User: A methionine lies among the helices and loops of this site on YusO, a putative HTH-type transcriptional regulator from Clostridia. How does a 90-residue minibinder meet it?

Target: MECFEKNTLYGLFMKVIRLHYLKLYEYLEGLNIYPGQPPILFSLYKEDGQSQKDLAKRLNLKPATLTVMLGRIEKAGYIIRKQDDRDQRVQRVYLTDKGRKTCEILKEVISRIEGECFKDFSEHEKEILEDLLLKMSRNLENN

Starting binder: MEIHEILGLSKIQFDALQDAGQLVNFDGEPASDAKQVFEIAAKDATDPEEKSFAETLAKIFAEKAKKPHDPEKSEELFEEVADEAIAAAN

This is the structural model for those sequences.
């Protein structure tokens, strides 16, 4: 039986995740961007023109879910979708100029949040935290 | 023991709630988007439990979509939907 309580180590980890999310929302409100949208935008920023099928797989999203999400992002002007020239069964997703510029701004926002998050950390404290988070990550990936 | 079994959920319920969790912070109308996703899922489902649970989720999200979205309460939205859907399935 798992027991989850406030101020346990795991509870503090989850609290930091939630606070990070709320801070991200604060910064993104001025950009008319919602916190769930950046993962899609950053994937396309890294590799534009992905098939919709590949994008869904990389983001671990079911196809219907991604289709609805892309519809919203397209209406907001961040992407366009086109059938592949060589295979009409393939839908490809591209960032617009607005989408690409938004990703550049998002990088700056994330940098600001990072600076706030680690304010008053020594470099040694950051090194310890990095090692501990990598250990946690490996435990979760390999189980 | 699988995670869904520890949580007292069928695999179908667990998978659907994971999908719902991905949507609650997606945009300014996450309940409306989730309603649409689960309406499609219900239409496409061949398994009766999958169809019924998707229909239940779509109805619950339709009710939640009547209120303006509050991004600070996205976790609360998900928790309310999950609790209501599980209760309705029992």
């Amino acid at each position: 039986m798992e027991c989850f309580e406030k101020n346990t180590l795991y509870g503090l980890f989850m609290k930091v995740i939630r606070l990070h999310y709320l801070k991200l929302y604060e910064y993104l409100e001025g950009l008319n961007i919602y916190p769930g949208q950046p993962p899609i935008l950053f994937s396309l920023y890294k590799e534009d023109g992905q098939s919709q099928k590949d994008l869904a797989k990389r983001l671990n999203l079911k196809p219907a879910t991604l289709t609805v999400m892309l519809g919203r992002i397209e209406k907001a002007g961040y992407i366009i979708r086109k059938q592949d020239d060589r295979d009409q069964r393939v839908q490809r997703v591209y960032l617009t100029d607005k989408g690409r510029k938004t990703c550049e701004i998002l990088k700056e926002v994330i940098s600001r949040i990072e600076g706030e998050c680690f304010k008053d950390f020594s470099e040694h404290e950051k090194e310890i935290l990095e090692d501990l988070l990598l250990k946690m990550s490996r435990n979760l990936e390999n189980n | 023991m699988e995670i869904h079994e520890i949580l007292g959920l069928s695999k179908i319920q667990f998978d659907a709630l994971q999908d719902a969790g991905q949507l609650v912070n997606f945009d300014g109308e996450p309940a409306s988007d989730a309603k649409q996703v689960f309406e499609i899922a219900a239409k496409d489902a061949t398994d009766p439990e999958e169809k019924s649970f998707a229909e239940t989720l779509a109805k619950i999200f339709a009710e939640k979509a009547k209120k303006p979205h509050d991004p600070e309460k996205s976790e609360e939205l998900f928790e309310e939907v999950a609790d209501e859907a599980i209760a309705a399935a029992n």

Advisor: Binder L23 and F26 lie against that methionine, M69, while binder acids pair with target K62 and R72. All structures and changes in binding here are predicted, not measured.

User: Changing the binder from N to S at position 25 and P to D at position 71 would impair recognition. True?

Advisor: True, recognition is predicted to suffer badly. N25 hydrogen-bonds to target Y21, and P71 rests on target Y25. Serine is shorter and aspartate adds charge, but the variant has no reliable pose to show which matters.

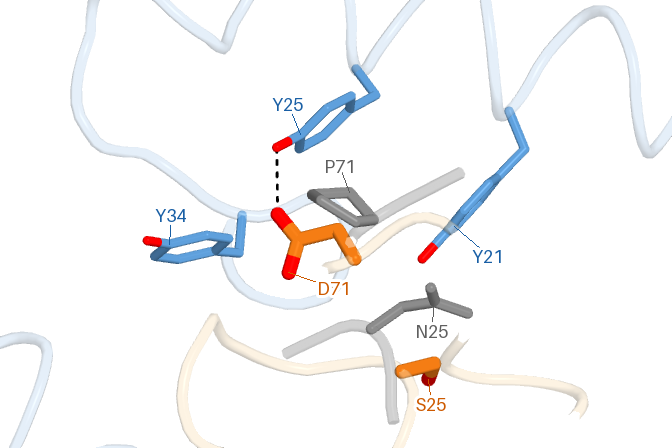
N to S at position 25 and P to D at position 71 (old gray, new orange), with target Y21, Y25 and Y34 (blue). Dashes in these pictures mark polar contacts in a single prediction; a bond that most other predictions lack is treated as absent in the text.

User: Would ordering Q to S at position 22 with F to Y at position 26 give me a better binder?

Advisor: No, a worse one is expected, with uncertain placement. Q22 hydrogen-bonds to target N60's backbone, which serine may not reach. F26 nestles against target I40, M69 and I73, where a hydroxyl may fit poorly.

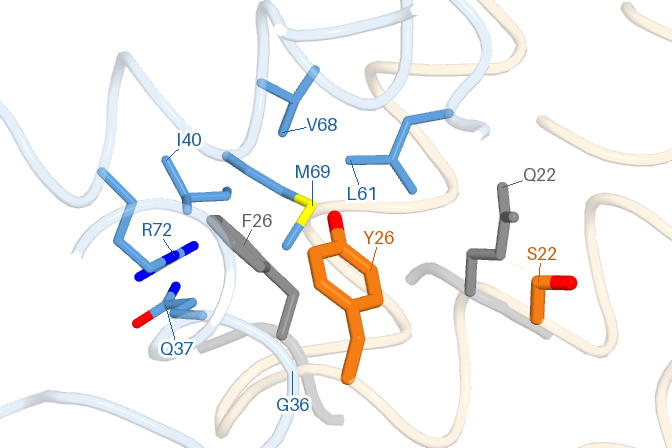
Q to S at position 22 and F to Y at position 26, with target L61 and M69.

User: Is the variant with D to W at position 15 and L to E at position 23 a weaker or stronger partner?

Advisor: Much weaker, by prediction, with no dependable pose. D15 only grazes target K62, while L23 covers target T65 and M69. Charge on that largely nonpolar patch could be costly, as could tryptophan's bulk.

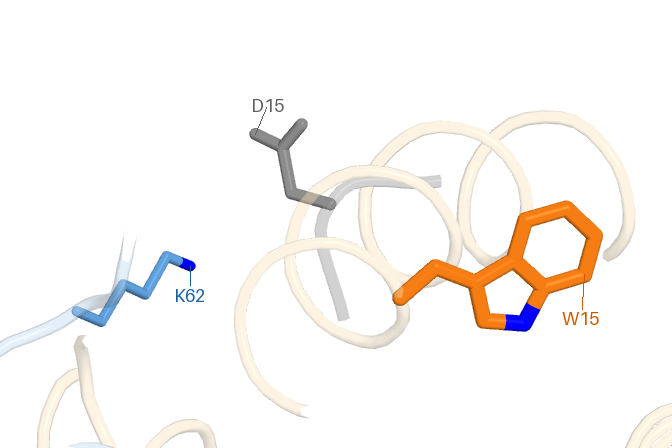
D to W at position 15, overlaid on the parent's pose, with target K62.

User: E to D at position 29 with Q to R at position 36 would impair recognition. True?

Advisor: Not true; predicted recognition stays about steady. The shorter acid keeps the salt bridge to target R72. R36 trades glutamine's contact with target V68 for a like charge near R72, at no evident net cost.

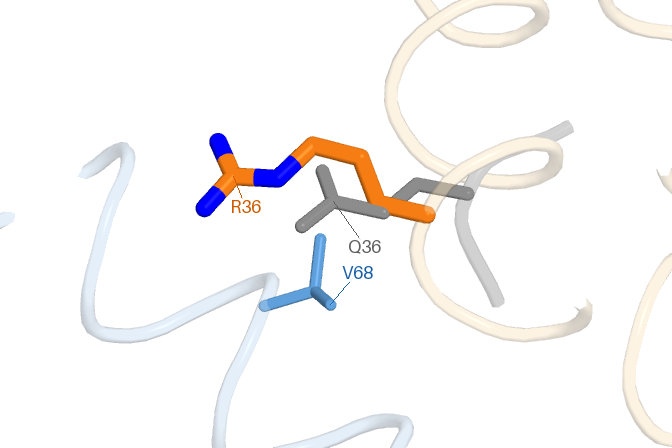
Q to R at position 36, with target V68.

User: Would D to N at position 15 with F to K at position 26 give me a better binder?

Advisor: No, a far worse one is predicted, without a settled pose. A negative charge disappears near target K62, and a positive one replaces the ring beside target R72. Both could disfavor this basic surface.

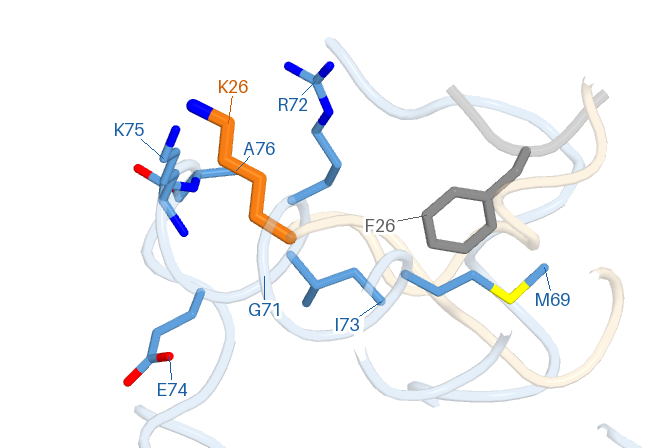
F to K at position 26, overlaid on the parent's pose, with target M69, R72 and I73.

User: Weaker or stronger with G to F at position 28 and Q to F at position 36?

Advisor: Far weaker, the prediction suggests, and its position is unclear. Loop residue G28 brushes target Y34, and Q36 leans on target V68. Either ring might crowd the interface.

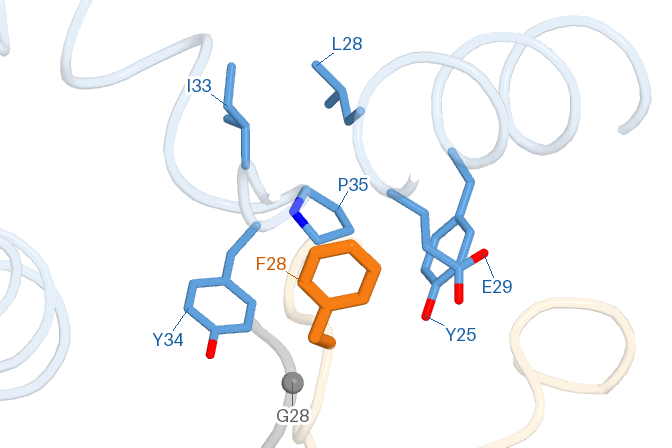
G to F at position 28, with target Y25, Y34 and P35.

User: F to H at position 26 alone would impair recognition. True?

Advisor: True, in the prediction, and no convincing pose emerges. The smaller, more polar ring probably cannot replace phenylalanine against target I40, M69 and I73 in the starting arrangement.

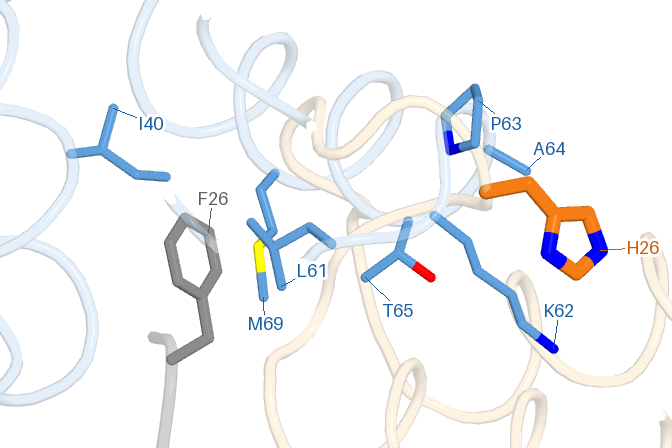
F to H at position 26, overlaid on the parent's pose, with target I40 and M69.

User: Would ordering F to A at position 26 with P to R at position 71 get me a better binder?

Advisor: No, expect a much worse one, with no trustworthy pose. Alanine removes the ring from target M69, and flexible, charged arginine replaces the proline on target Y25. Their effects cannot be separated.

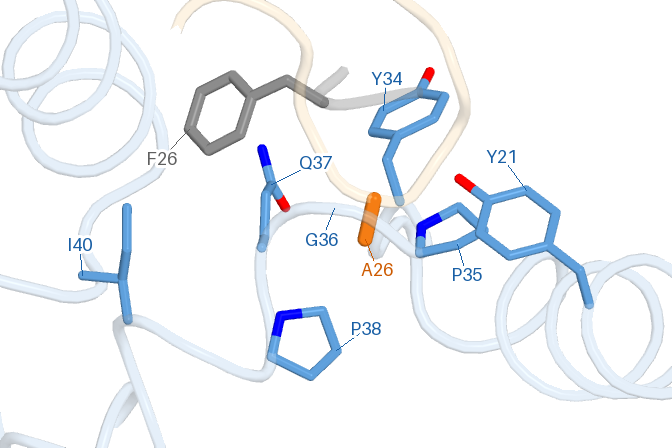
F to A at position 26, overlaid on the parent's pose, with target G36, Q37 and I40.

User: Is D to I at position 15 a weaker or stronger partner?

Advisor: Weaker, as modelled, with doubtful placement. D15's faint contact with target K62 hardly explains that, though longer-range attraction may be lost.

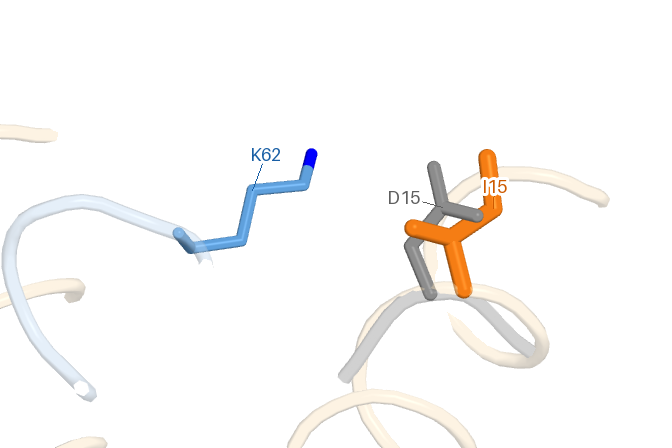
D to I at position 15, with target K62.

User: F to Y at position 26 with E to H at position 75 would impair recognition. True?

Advisor: True, computed recognition falls and the pose is unresolved. E75 has no lasting target contact. Both tyrosine variants fare worse, casting suspicion on a hydroxyl near target M69 without isolating it.

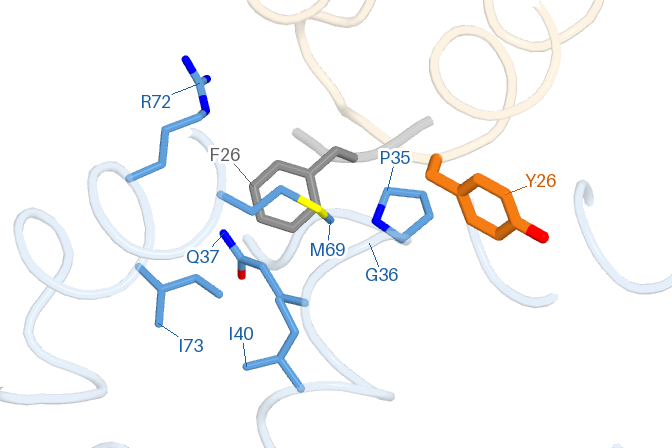
F to Y at position 26, with target I40, M69 and I73.

User: Would N to L at position 25 with F to N at position 26 give me a better binder?

Advisor: Yes, a far better one is predicted, and it becomes the parent sequence. Both new residues merely skim target Y21, giving up the old contacts, and the binder shifts. D27 takes over the backbone hydrogen bond to target G36 and joins E29 against target M69, while Q22 leaves target N60 and L61. The gain probably comes from this reseating, and neither change can be credited alone.

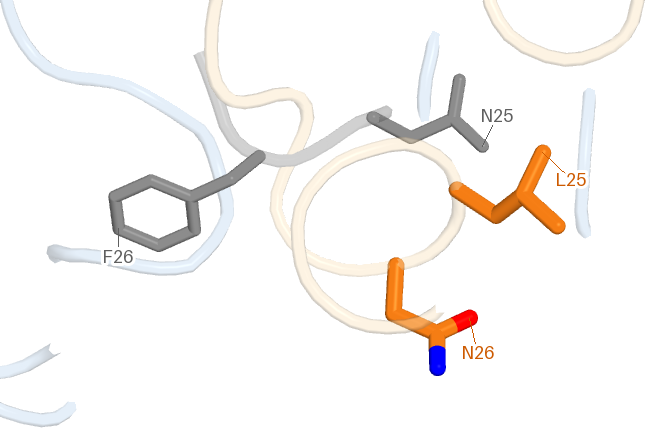
N to L at position 25 and F to N at position 26, with the earlier binder overlaid on the variant's pose and no target residue close enough to draw.

User: Is D to I at position 27 weaker or stronger than that parent?

Advisor: Weaker, the model suggests. Isoleucine keeps aspartate's contacts with target G36 and M69, and binder H69 gains target Y34, but binder E29 loses M69. Hydrophobicity alone seems insufficient.

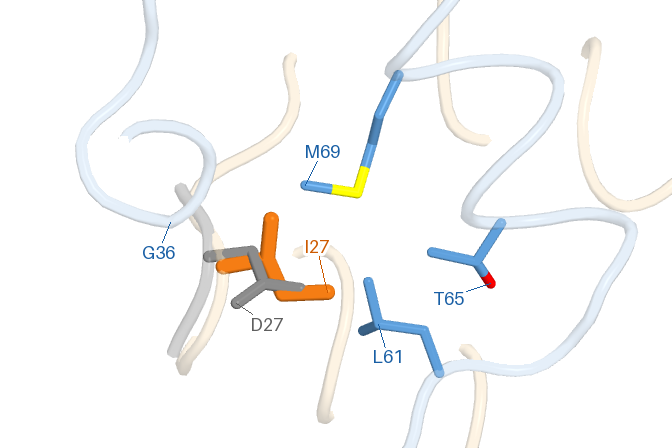
D to I at position 27, with target G36, L61, T65 and M69.

User: D to F at position 27 would impair recognition. True?

Advisor: Not true; predicted recognition improves, making this the parent sequence. F27 keeps the G36 and M69 contacts and also reaches target L61 and T65. The ring apparently spans a patch that aspartate and isoleucine cannot.

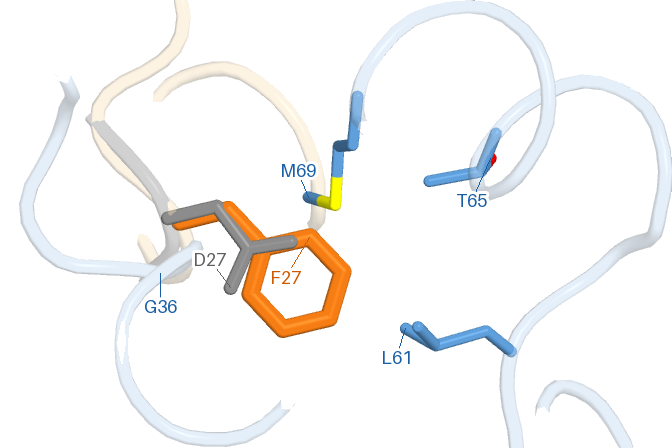
D to F at position 27, with target G36, L61, T65 and M69.

User: Would ordering D to E at position 19 with E to P at position 75 give me a better binder?

Advisor: Yes, a better one is expected, and both changes enter the parent sequence. The longer E19 exchanges a salt bridge with target K62 for packing against it and a hydrogen bond to target T65. P75 rests on target R18, which gains hydrogen bonds from binder S74 and P71's backbone. Binder H69 moves from target Y34 to bond with Y25. Either change could be responsible.

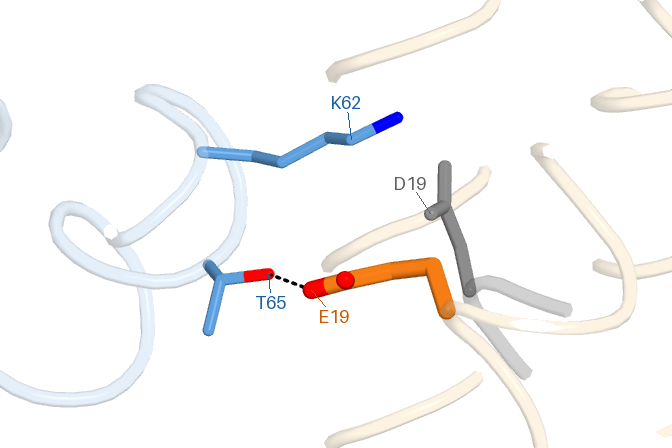
D to E at position 19, with target K62 and T65.

User: Weaker or stronger with G to S at position 28 and I to V at position 40?

Advisor: Much weaker, by prediction. S28 no longer brushes target Y25 and Y34, and the shorter V40 keeps target A64 but loses T67. F27 slips off target T65, and the H69 and S74 bonds to target Y25 and R18 vanish, suggesting that small changes disturb the wider fit.

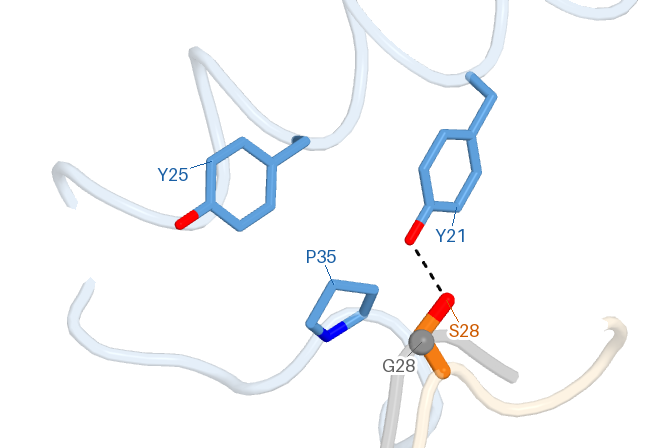
G to S at position 28, with target Y21, Y25 and P35.

User: N to G at position 26 with D to Q at position 33 would impair recognition. True?

Advisor: True, modelled recognition declines. Neutral Q33 stays on target V68 but loses the salt bridge to R72. G26 drops asparagine's light contacts and may loosen the helix, while binder S74 switches from target R18 to Y21.

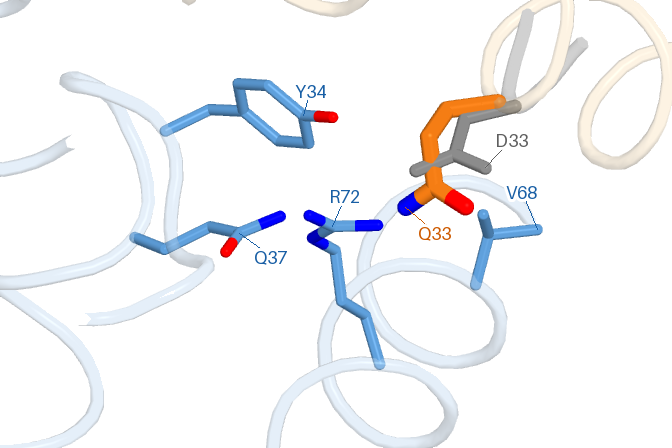
D to Q at position 33, with target V68 and R72.

User: Would E to Y at position 29 with P to Q at position 30 give me a better binder?

Advisor: No, a far worse one is predicted. Y29 gives up the hydrogen bond to target Q37 for one to T65's backbone, and Q30 adds one to target Y34. Losing proline's rigidity, glutamate's charge or the S74 bond to target R18 may outweigh those gains.

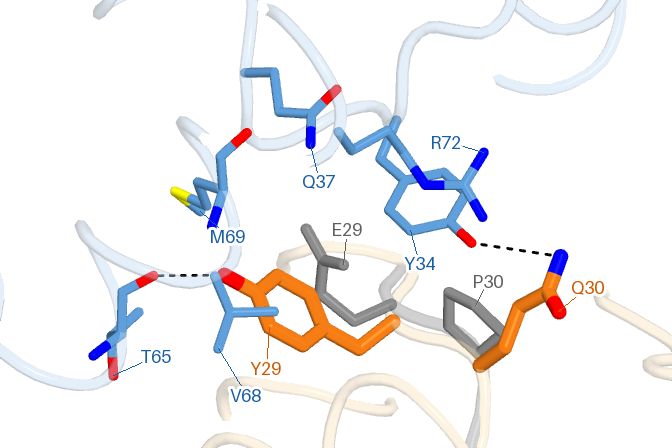
E to Y at position 29 and P to Q at position 30, with target Y34, Q37 and T65.

User: Is the variant with D to Y at position 15 and P to Q at position 71 weaker or stronger?

Advisor: Far weaker, as computed, with no credible pose. It removes the acid near target K62 and the proline that rests on target Y25 and bonds to R18 through its backbone. Either could matter.

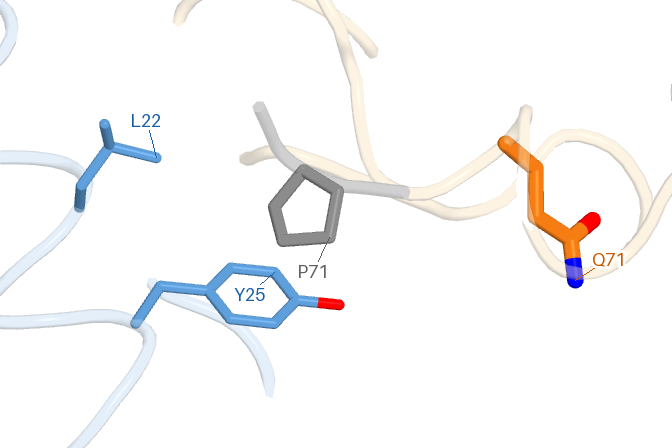
P to Q at position 71, overlaid on the parent's pose, with target L22 and Y25.

User: Which design is best overall, and what does this target want?

Advisor: The parent sequence carrying E19, L25, N26, F27 and P75 has a confident pose and is predicted to bind far better than the start: MEIHEILGLSKIQFDALQEAGQLVLNFGEPASDAKQVFEIAAKDATDPEEKSFAETLAKIFAEKAKKPHDPEKSPELFEEVADEAIAAAN

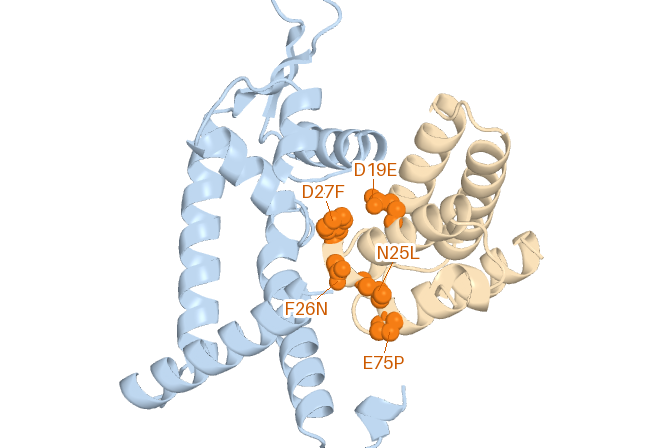
The final complex, target pale blue and binder pale orange, with changed side chains as orange spheres.

The predictions favor an aromatic ring at binder position 27, covering target L61, T65 and M69 while its backbone bonds to G36, in the pose that comes with L25 and N26. Nonpolar L23, V37 and I40 line the target helix from A64 to V68. Acids suit positions 19, 29 and 33, meeting target T65, Q37 and R72 respectively. The binder stretch from H69 to P75 holds target R18, L22 and Y25 through proline packing and hydrogen bonds.

They disfavor isoleucine at 27 and replacing D15. On the weaker evidence of paired changes, they also favor keeping L23, G28, P30, D33, I40 and P71, and avoiding extra hydrogen bonds that come at the expense of the existing fit.